# Side-chain requirements of a nanobody against a helix-turn-helix protein

The target, a helix-turn-helix domain-containing protein from Bacillaceae, poses a problem of mixed chemistry. Its surface sets charged and polar groups beside hydrophobic ones, so a binder must cover nonpolar area without stranding charges or hydrogen-bonding groups. All structures and binding effects described here, however plausible, are computed rather than measured.

Target sequence: MKEVTGKQLERLRNKEGWSKSDVARKLGIKTVSTYANWEYGIRQPDHEMLVKIADLYNVSTDFLLGREVEKSNLSLAFEDGGESLTPDEEEHLEAELKKYRELKKRFMSEKNRDNS

Starting nanobody: EVQLVESGGGLVQAGGSLRLSCAASGFTISKYAMTWYRQAPGKEREWVAAINTDGITNYADSVKGRFTISRDNSKNTVYLQMNSLKPEDTAVYYCNVVMFVSGYYFFDYWGQGTQVTVSS

Co-folded model of the target and the binder:
């Protein structure tokens, strides 16, 4: 559990090309060692911090906690046998999901939460 | 179809140098962050170095100043130049790519590893 979260943090940071101090600054953390200890698995971010991190990288908290995100869980039941998606197929599905979400936002214009 | 093949490991005396290569196929390395890890006997696999799509590099503190990650997009190959080698650098070195598809899904590909042994 601890090692998985630290590895996910390291992977996400390296994808962005950020230093540990860059991430600490973006998260509002006073010292880089606090963040570094999370990457090393020495300590864990609390739940509020996990949400901030998830928002920073636009990932789920499940991803950060290493809940199973196996390719088999993403295998769609196609008529030809439900094979695992390739990275290219996954990229395409993400793009389609983004398009759908944009269209959905345009149709869901109610602002129930704007003035709560 | 995605493959990573490491090479360049071997036996070297302390203070020496080695250059590891990671030949990639089935994807274009310039589209992803590429990473080196290592695993010494009886230890957990540890991160060593990374290079992102913009060419920005990051290093573990234990190797900073001694190791250099680089890439050659024309050869679809990532390198790890290891200088001033110490016996503590003895490990199997692995090339890794993580392909983030969405905020929920990723693919994690590893090479077979190449052995680096540094004698004192």
């Amino acid at each position: 559990m601890k090692e998985v979260t630290g590895k996910q943090l390291e992977r996400l940071r390296n994808k962005e090309g950020w230093s540990k101090s860059d991430v600490a600054r973006k998260l509002g953390i006073k010292t880089v060692s606090t963040y570094a200890n999370w990457e090393y698995g020495i300590r864990q971010p609390d739940h509020e911090m996990l949400v901030k991190i998830a928002d920073l990288y636009n990932v789920s908290t499940d991803f950060l906690l290493g809940r199973e995100v196996e390719k088999s869980n993403l295998s769609l039941a196609f008529e030809d046998g439900g094979e695992s998606l390739t990275p290219d197929e996954e990229e395409h599905l993400e793009a389609e999901l983004k398009k759908y979400r944009e269209l959905k936002k345009r149709f869901m214009s109610e602002k129930n939460r704007d003035n709560s | 179809e995605v493959q990573l093949v490491e090479s360049g490991g071997g036996l070297v005396q302390a203070g020496g140098s080695l250059r590891l290569s990671c030949a990639a196929s089935g994807f274009t390395i310039s589209k992803y962050a590429m990473t080196w890890y290592r695993q010494a006997p009886g230890k957990e696999r540890e991160w060593v170095a990374a290079i992102n799509t913009d060419g920005i590099t990051n290093y573990a503190d234990s190797v900073k100043g001694r190791f250099t990650i680089s890439r050659d997009n024309s050869k679809n190959t990532v390198y790890l130049q290891m200088n001033s080698l110490k016996p503590e650098d003895t490990a199997v070195y692995y090339c890794n790519v993580v392909m983030f598809v969405s905020g929920y899904y990723f693919f994690d590909y590893w090479g077979q590893g190449t052995q680096v042994t540094v004698s004192s």

Numbering is sequential along each chain, rather than by an antibody scheme. Each candidate carries binder substitutions, chosen by a script, and is compared with the template, the best design so far.

## 1. F100L

After F100L, the binder is predicted to hold the target more tightly than the template does. In CDR3, Phe100 lies against target Arg11, Leu12, Lys15 and Phe63; leucine keeps only Lys15 and Phe63. The pose shifts, and framework Tyr37 gains a hydrogen bond to target Asn14, suggesting that the smaller side chain allows better seating. Leu100 is carried forward.

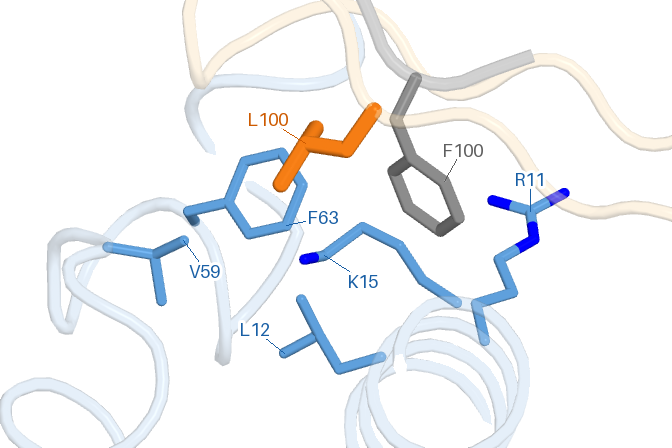
F100L near target Arg11, Lys15 and Phe63, with the old side chain gray, the new one orange and target residues blue. The close-ups each come from a single predicted structure, whose polar contacts are dashed; a bond that most other predictions lack is treated as absent in the text.

## 2. F106Q

Per the model, F106Q probably lowers affinity sharply. Phe106 in CDR3 covers target Gln8, Arg11, Leu12 and Phe63, whereas the glutamine variant finds no reliable placement. A flexible amide is presumably a poor substitute for a ring on this partly hydrophobic patch.

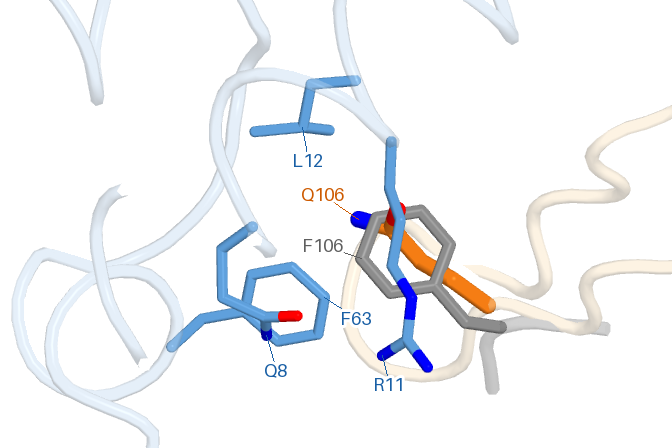
F106Q overlaid on the template's pose, near target Arg11, Leu12 and Phe63.

## 3. G103K, Y105R and F106Y

The G103K, Y105R and F106Y variant is expected to associate more readily than the template. Where glycine only grazes the target, Lys103 rests on its Asn58 and Val59 and hydrogen-bonds through the backbone to its Ser60. Arg105 turns packing against target Glu90 into a salt bridge. Tyr106 stays on target Arg11 and Phe63, adding a hydrogen bond to Arg11. These CDR3 substitutions enter the template together, their contributions unresolved.

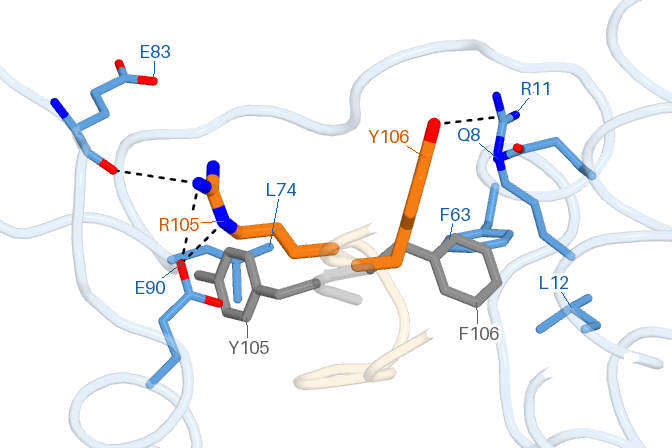
F106Y and Y105R near target Arg11, Phe63 and Glu90.

## 4. A33V, Y104R and Y109V

After A33V, Y104R and Y109V, the computed hold is far looser than the template's. Ala33 in CDR1 skims target residues 14–17, while Tyr104 and Tyr109 meet target Ser60 and Pro87, respectively. The variant has no dependable pose, so crowding at 33 cannot be distinguished from the loss of either ring.

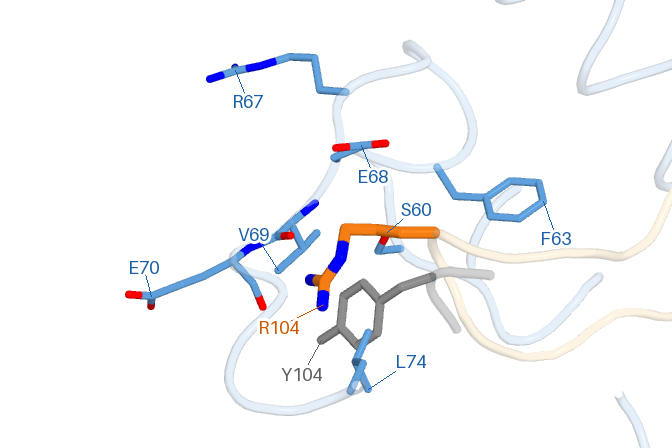
Y104R overlaid on the template's pose, near target Ser60, Phe63 and Glu68.

## 5. V98T

The model indicates that V98T probably lowers affinity. Val98 in CDR3 contacts target Arg11 and Lys15; threonine retains only Arg11. Since the shapes are similar, the hydroxyl likely suits the aliphatic stems of these basic residues less well than a methyl group.

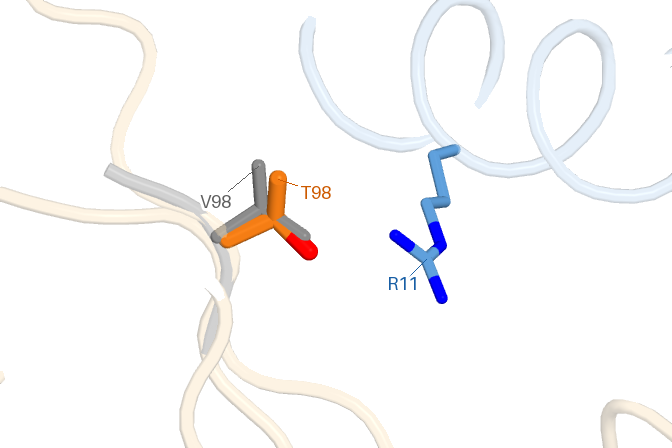
V98T near target Arg11, with the old binder overlaid on the new pose.

## 6. R105Y and D108E

With R105Y and D108E, association is predicted to be more favorable than for the template. The restored Tyr105 trades a salt bridge with target Glu90 for packing on target Leu74. Glu108, also in CDR3, preserves the salt bridge to target Arg11 and now lies along that residue, perhaps through its extra methylene. The pose shifts, shedding contacts with target Pro87 and Glu91. Both substitutions are adopted, though neither is tested alone.

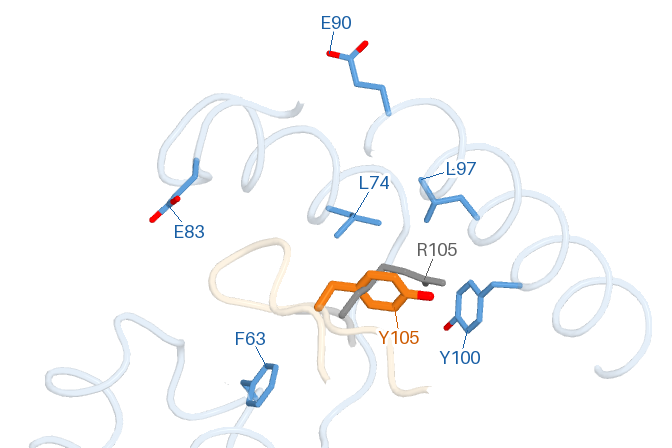
R105Y near target Leu74, Glu90 and Leu97.

## 7. K103E

After K103E, the binder is expected to hold on about as tightly as the template. In a shifted pose, glutamate loses target Asn58 and some bonding to Ser60, but keeps Val59 and the backbone-to-backbone bond with Ser60. Charge therefore seems unimportant here. The template keeps lysine.

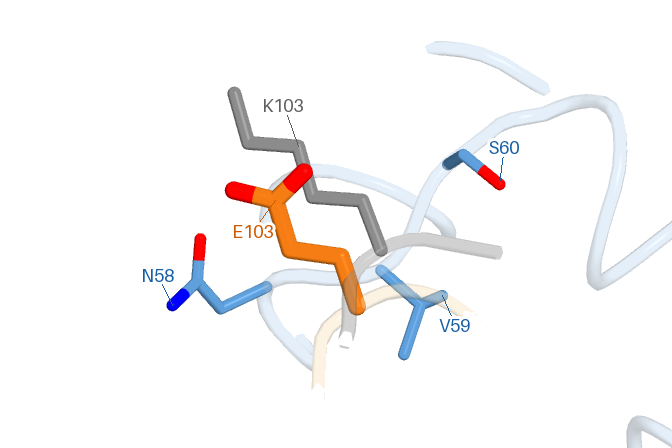
K103E near target Asn58, Val59 and Ser60.

## 8. T35L

According to the model, T35L probably reduces affinity greatly. Thr35, at the end of CDR1, sits against target Asn14, and with leucine no credible complex emerges. A larger, nonpolar side chain may fit poorly beside that amide.

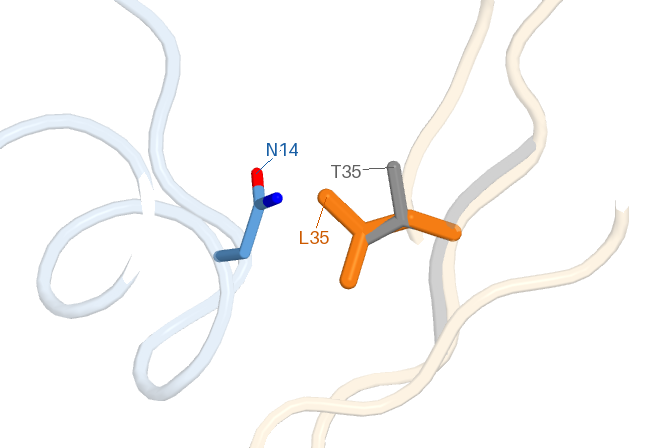
T35L overlaid on the template's pose, near target Asn14.

## 9. F107K and E108D

The F107K and E108D variant is predicted to associate far less readily than the template. Phe107 in CDR3 covers target Leu93, and Glu108 pairs with target Arg11; the variant cannot be placed with confidence. Because aspartate makes that salt bridge in earlier templates, a charged lysine facing Leu93 is the likelier, though unproven, cause.

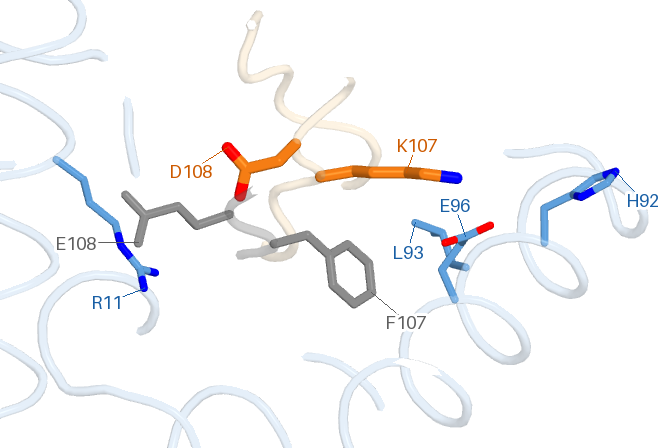
F107K and E108D near target Arg11 and Leu93.

## 10. N52H, Y104I and Y109F

After N52H, Y104I and Y109F, the modelled grip is much looser than the template's. His52 in CDR2 hydrogen-bonds to the backbone of target Glu16, which asparagine hardly reaches. However, Ile104 only brushes target Ser60, and Phe109 lacks the hydroxyl that bonds to target His92. The pose moves, and these losses may outweigh the gain.

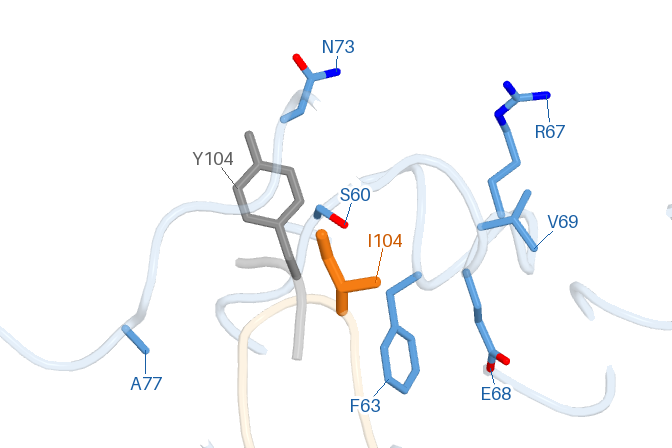
Y104I near target Ser60, Phe63 and Glu68.

## 11. E108H

Per the model, E108H probably causes a large drop in affinity. Glu108 forms a salt bridge with target Arg11, and the histidine variant has no well-defined pose. Imidazole carries no negative charge, which points to a need for a carboxylate.

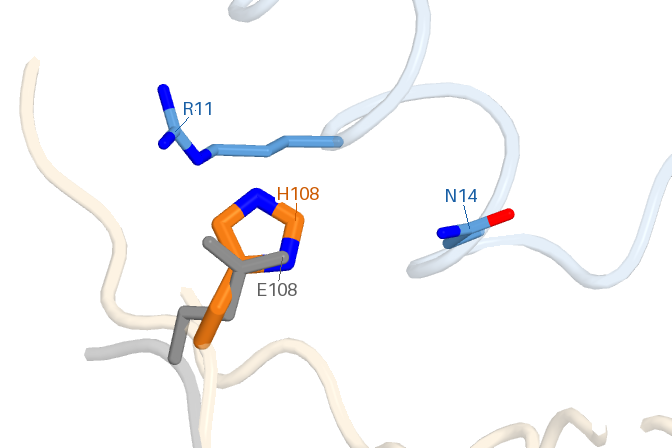
E108H overlaid on the template's pose, near target Arg11 and Asn14.

## 12. T35V and V98I

The T35V and V98I variant is computed to associate much less readily than the template. Thr35 loses a hydroxyl beside target Asn14, and Val98 gains a carbon against target Arg11 and Lys15. No trustworthy pose results, and either small change could be responsible.

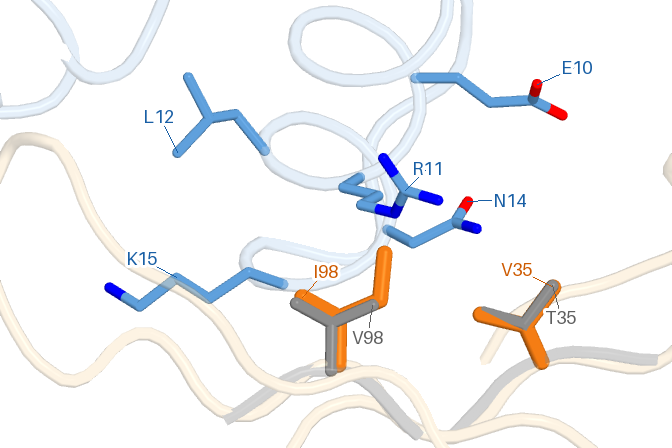
V98I and T35V overlaid on the template's pose, near target Arg11, Asn14 and Lys15.

## 13. K31H, V98Y and E108W

After K31H, V98Y and E108W, the binder is predicted to hold on far more loosely than the template. Lys31 in CDR1 is peripheral, but the other positions both adjoin target Arg11. The variant's placement is uncertain; added bulk and the missing carboxylate are plausible causes.

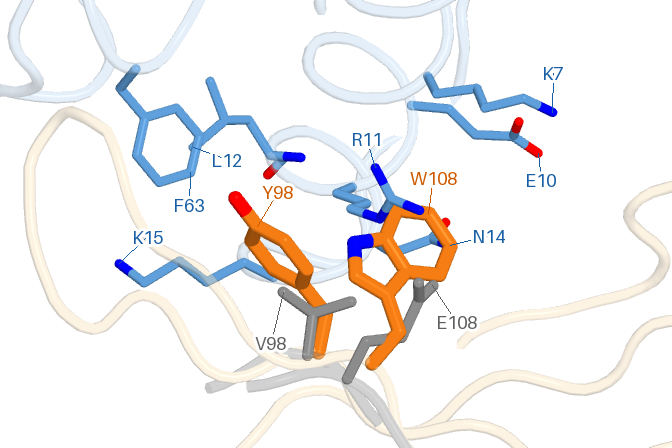
E108W and V98Y overlaid on the template's pose, near target Arg11 and Lys15.

## 14. S102A, Y105F and Y109V

In the model, S102A, Y105F and Y109V together probably lower affinity. Ala102 in CDR3 loses serine's contact with target Ala77, Phe105 moves from target Leu74 to Leu97, and Val109 cannot hydrogen-bond to target His92. Each substitution removes a hydroxyl and the pose shifts, so no single cause stands out.

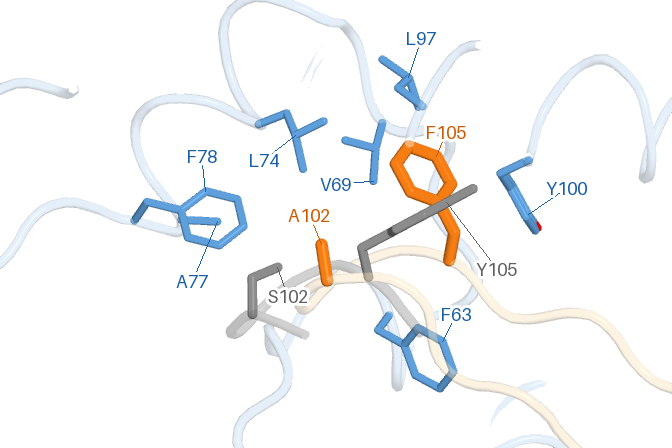
Y105F and S102A near target Leu74, Ala77 and Leu97.

## 15. K31T, S102G and K103E

The K31T, S102G and K103E variant is expected to associate about as readily as the template, which is retained. Thr31 has no persistent contact and Gly102 leaves target Ala77, while Glu103 maintains the backbone bonding to target Ser60 despite a shifted pose. The side chains at 31 and 102 appear to contribute little.

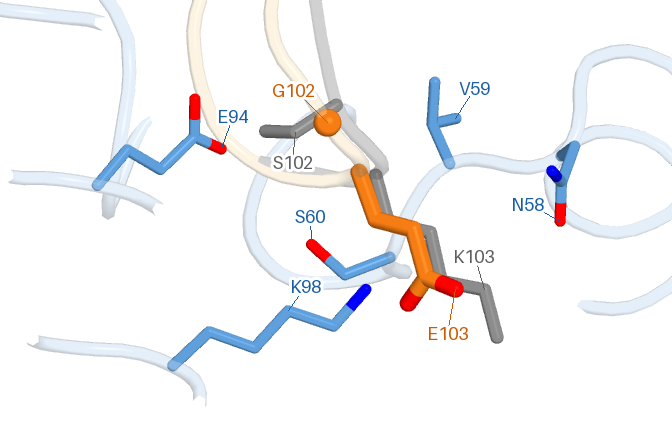
K103E and S102G near target Asn58, Val59 and Ser60, with the old binder overlaid on the new pose.

## 16. A50Q

After A50Q, the predicted hold is far looser than the template's. Ala50 in CDR2 rests on target Gly17; glutamine adds hydrogen bonds to target Asn14 and the Trp18 backbone. Yet the pose shifts, parting binder Tyr37 from its packing on Asn14 and binder Asn58 from target Asp22. The new bonds apparently cost more in fit than they return.

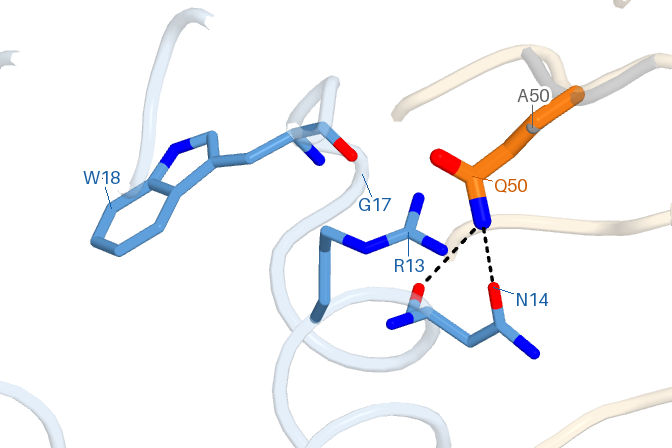
A50Q near target Asn14, Gly17 and Trp18, with the old binder overlaid on the new pose.

## 17. T28Y

Per the model, T28Y probably leaves affinity essentially unchanged. Thr28 in CDR1 scarcely reaches target Asp88, and tyrosine makes no lasting contact, consistent with a position outside the interface proper. Threonine stays.

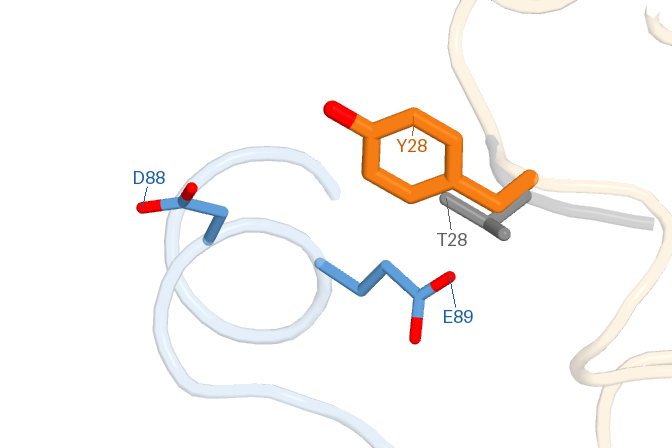
T28Y near target Asp88 and Glu89.

## 18. N58D

The N58D variant is predicted to associate far less readily than the template. Binder Asn58 in CDR2 lies on target Ser19 and hydrogen-bonds to target Asp22 and the Gly17 backbone. Aspartate yields no convincing pose, presumably because it lacks the amide donor and repels Asp22.

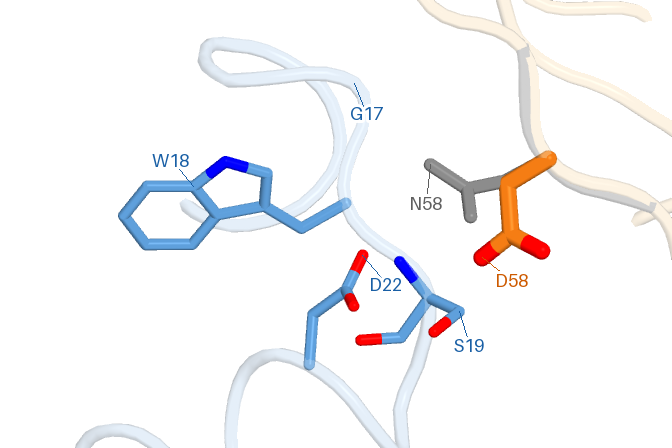
N58D overlaid on the template's pose, near target Gly17, Ser19 and Asp22.

## 19. K103Y and Y104T

After K103Y and Y104T, the binder is expected to hold on much more loosely than the template. Tyr103 keeps target Asn58, Val59 and the backbone pairing with Ser60, but Thr104 makes only glancing contact with Ser60, and the pose shifts. Every candidate replacing Tyr104 fares far worse, implicating its ring, although none isolates it.

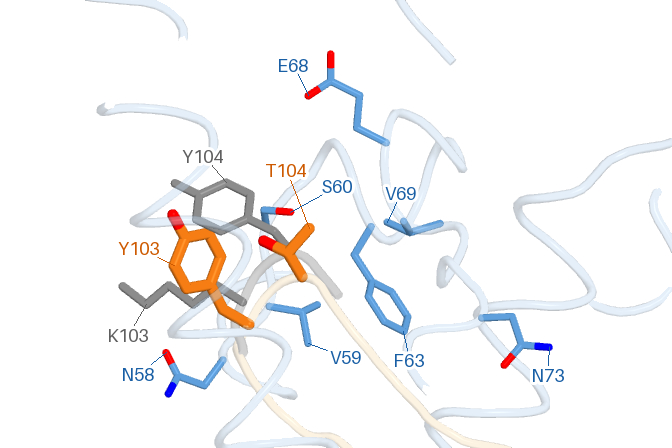
K103Y and Y104T near target Val59, Ser60 and Phe63.

## The resulting design and what the target favors

Candidate 6 is the best overall, differing from the start by F100L, G103K, F106Y and D108E. It is predicted to bind far better than the starting nanobody, with moderate confidence in its interface.

Final sequence: EVQLVESGGGLVQAGGSLRLSCAASGFTISKYAMTWYRQAPGKEREWVAAINTDGITNYADSVKGRFTISRDNSKNTVYLQMNSLKPEDTAVYYCNVVMLVSKYYYFEYWGQGTQVTVSS

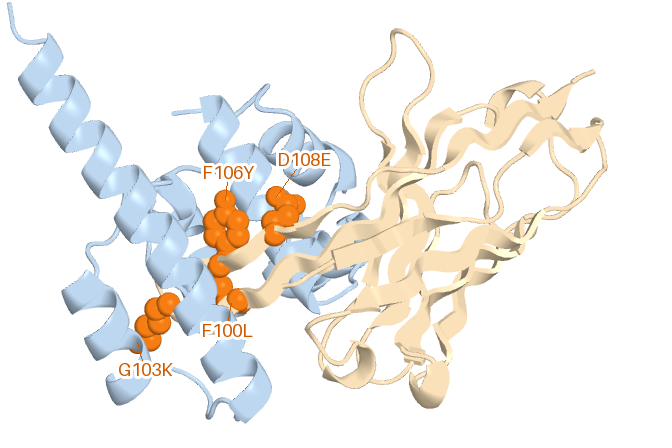
The final complex, with the target pale blue, the binder pale orange and side chains differing from the start as orange spheres.

The predictions favor a CDR3 that surrounds target Arg11 with a carboxylate at 108, an aromatic ring at 106 and valine at 98. Leucine suits position 100, against target Leu12, Lys15, Val59 and Phe63. Position 103 supplies backbone bonding to target Ser60 and accepts either charge. On less direct evidence, Tyr104, Tyr105, Phe107 and Tyr109 are worth keeping against target Ser60, Leu74, Leu93 and His92, respectively.

Along target residues 14–22, the predictions favor small side chains at binder positions 35 and 50 and a neutral amide at 58, with Tyr37 bonding to target Glu10 and Asn14. They disfavor bulk at 35 or 50, an acid facing target Asp22, loss of the acid at 108, and threonine at 98 or glutamine at 106. Extra hydrogen bonds appear to offer little when they disturb the surrounding fit.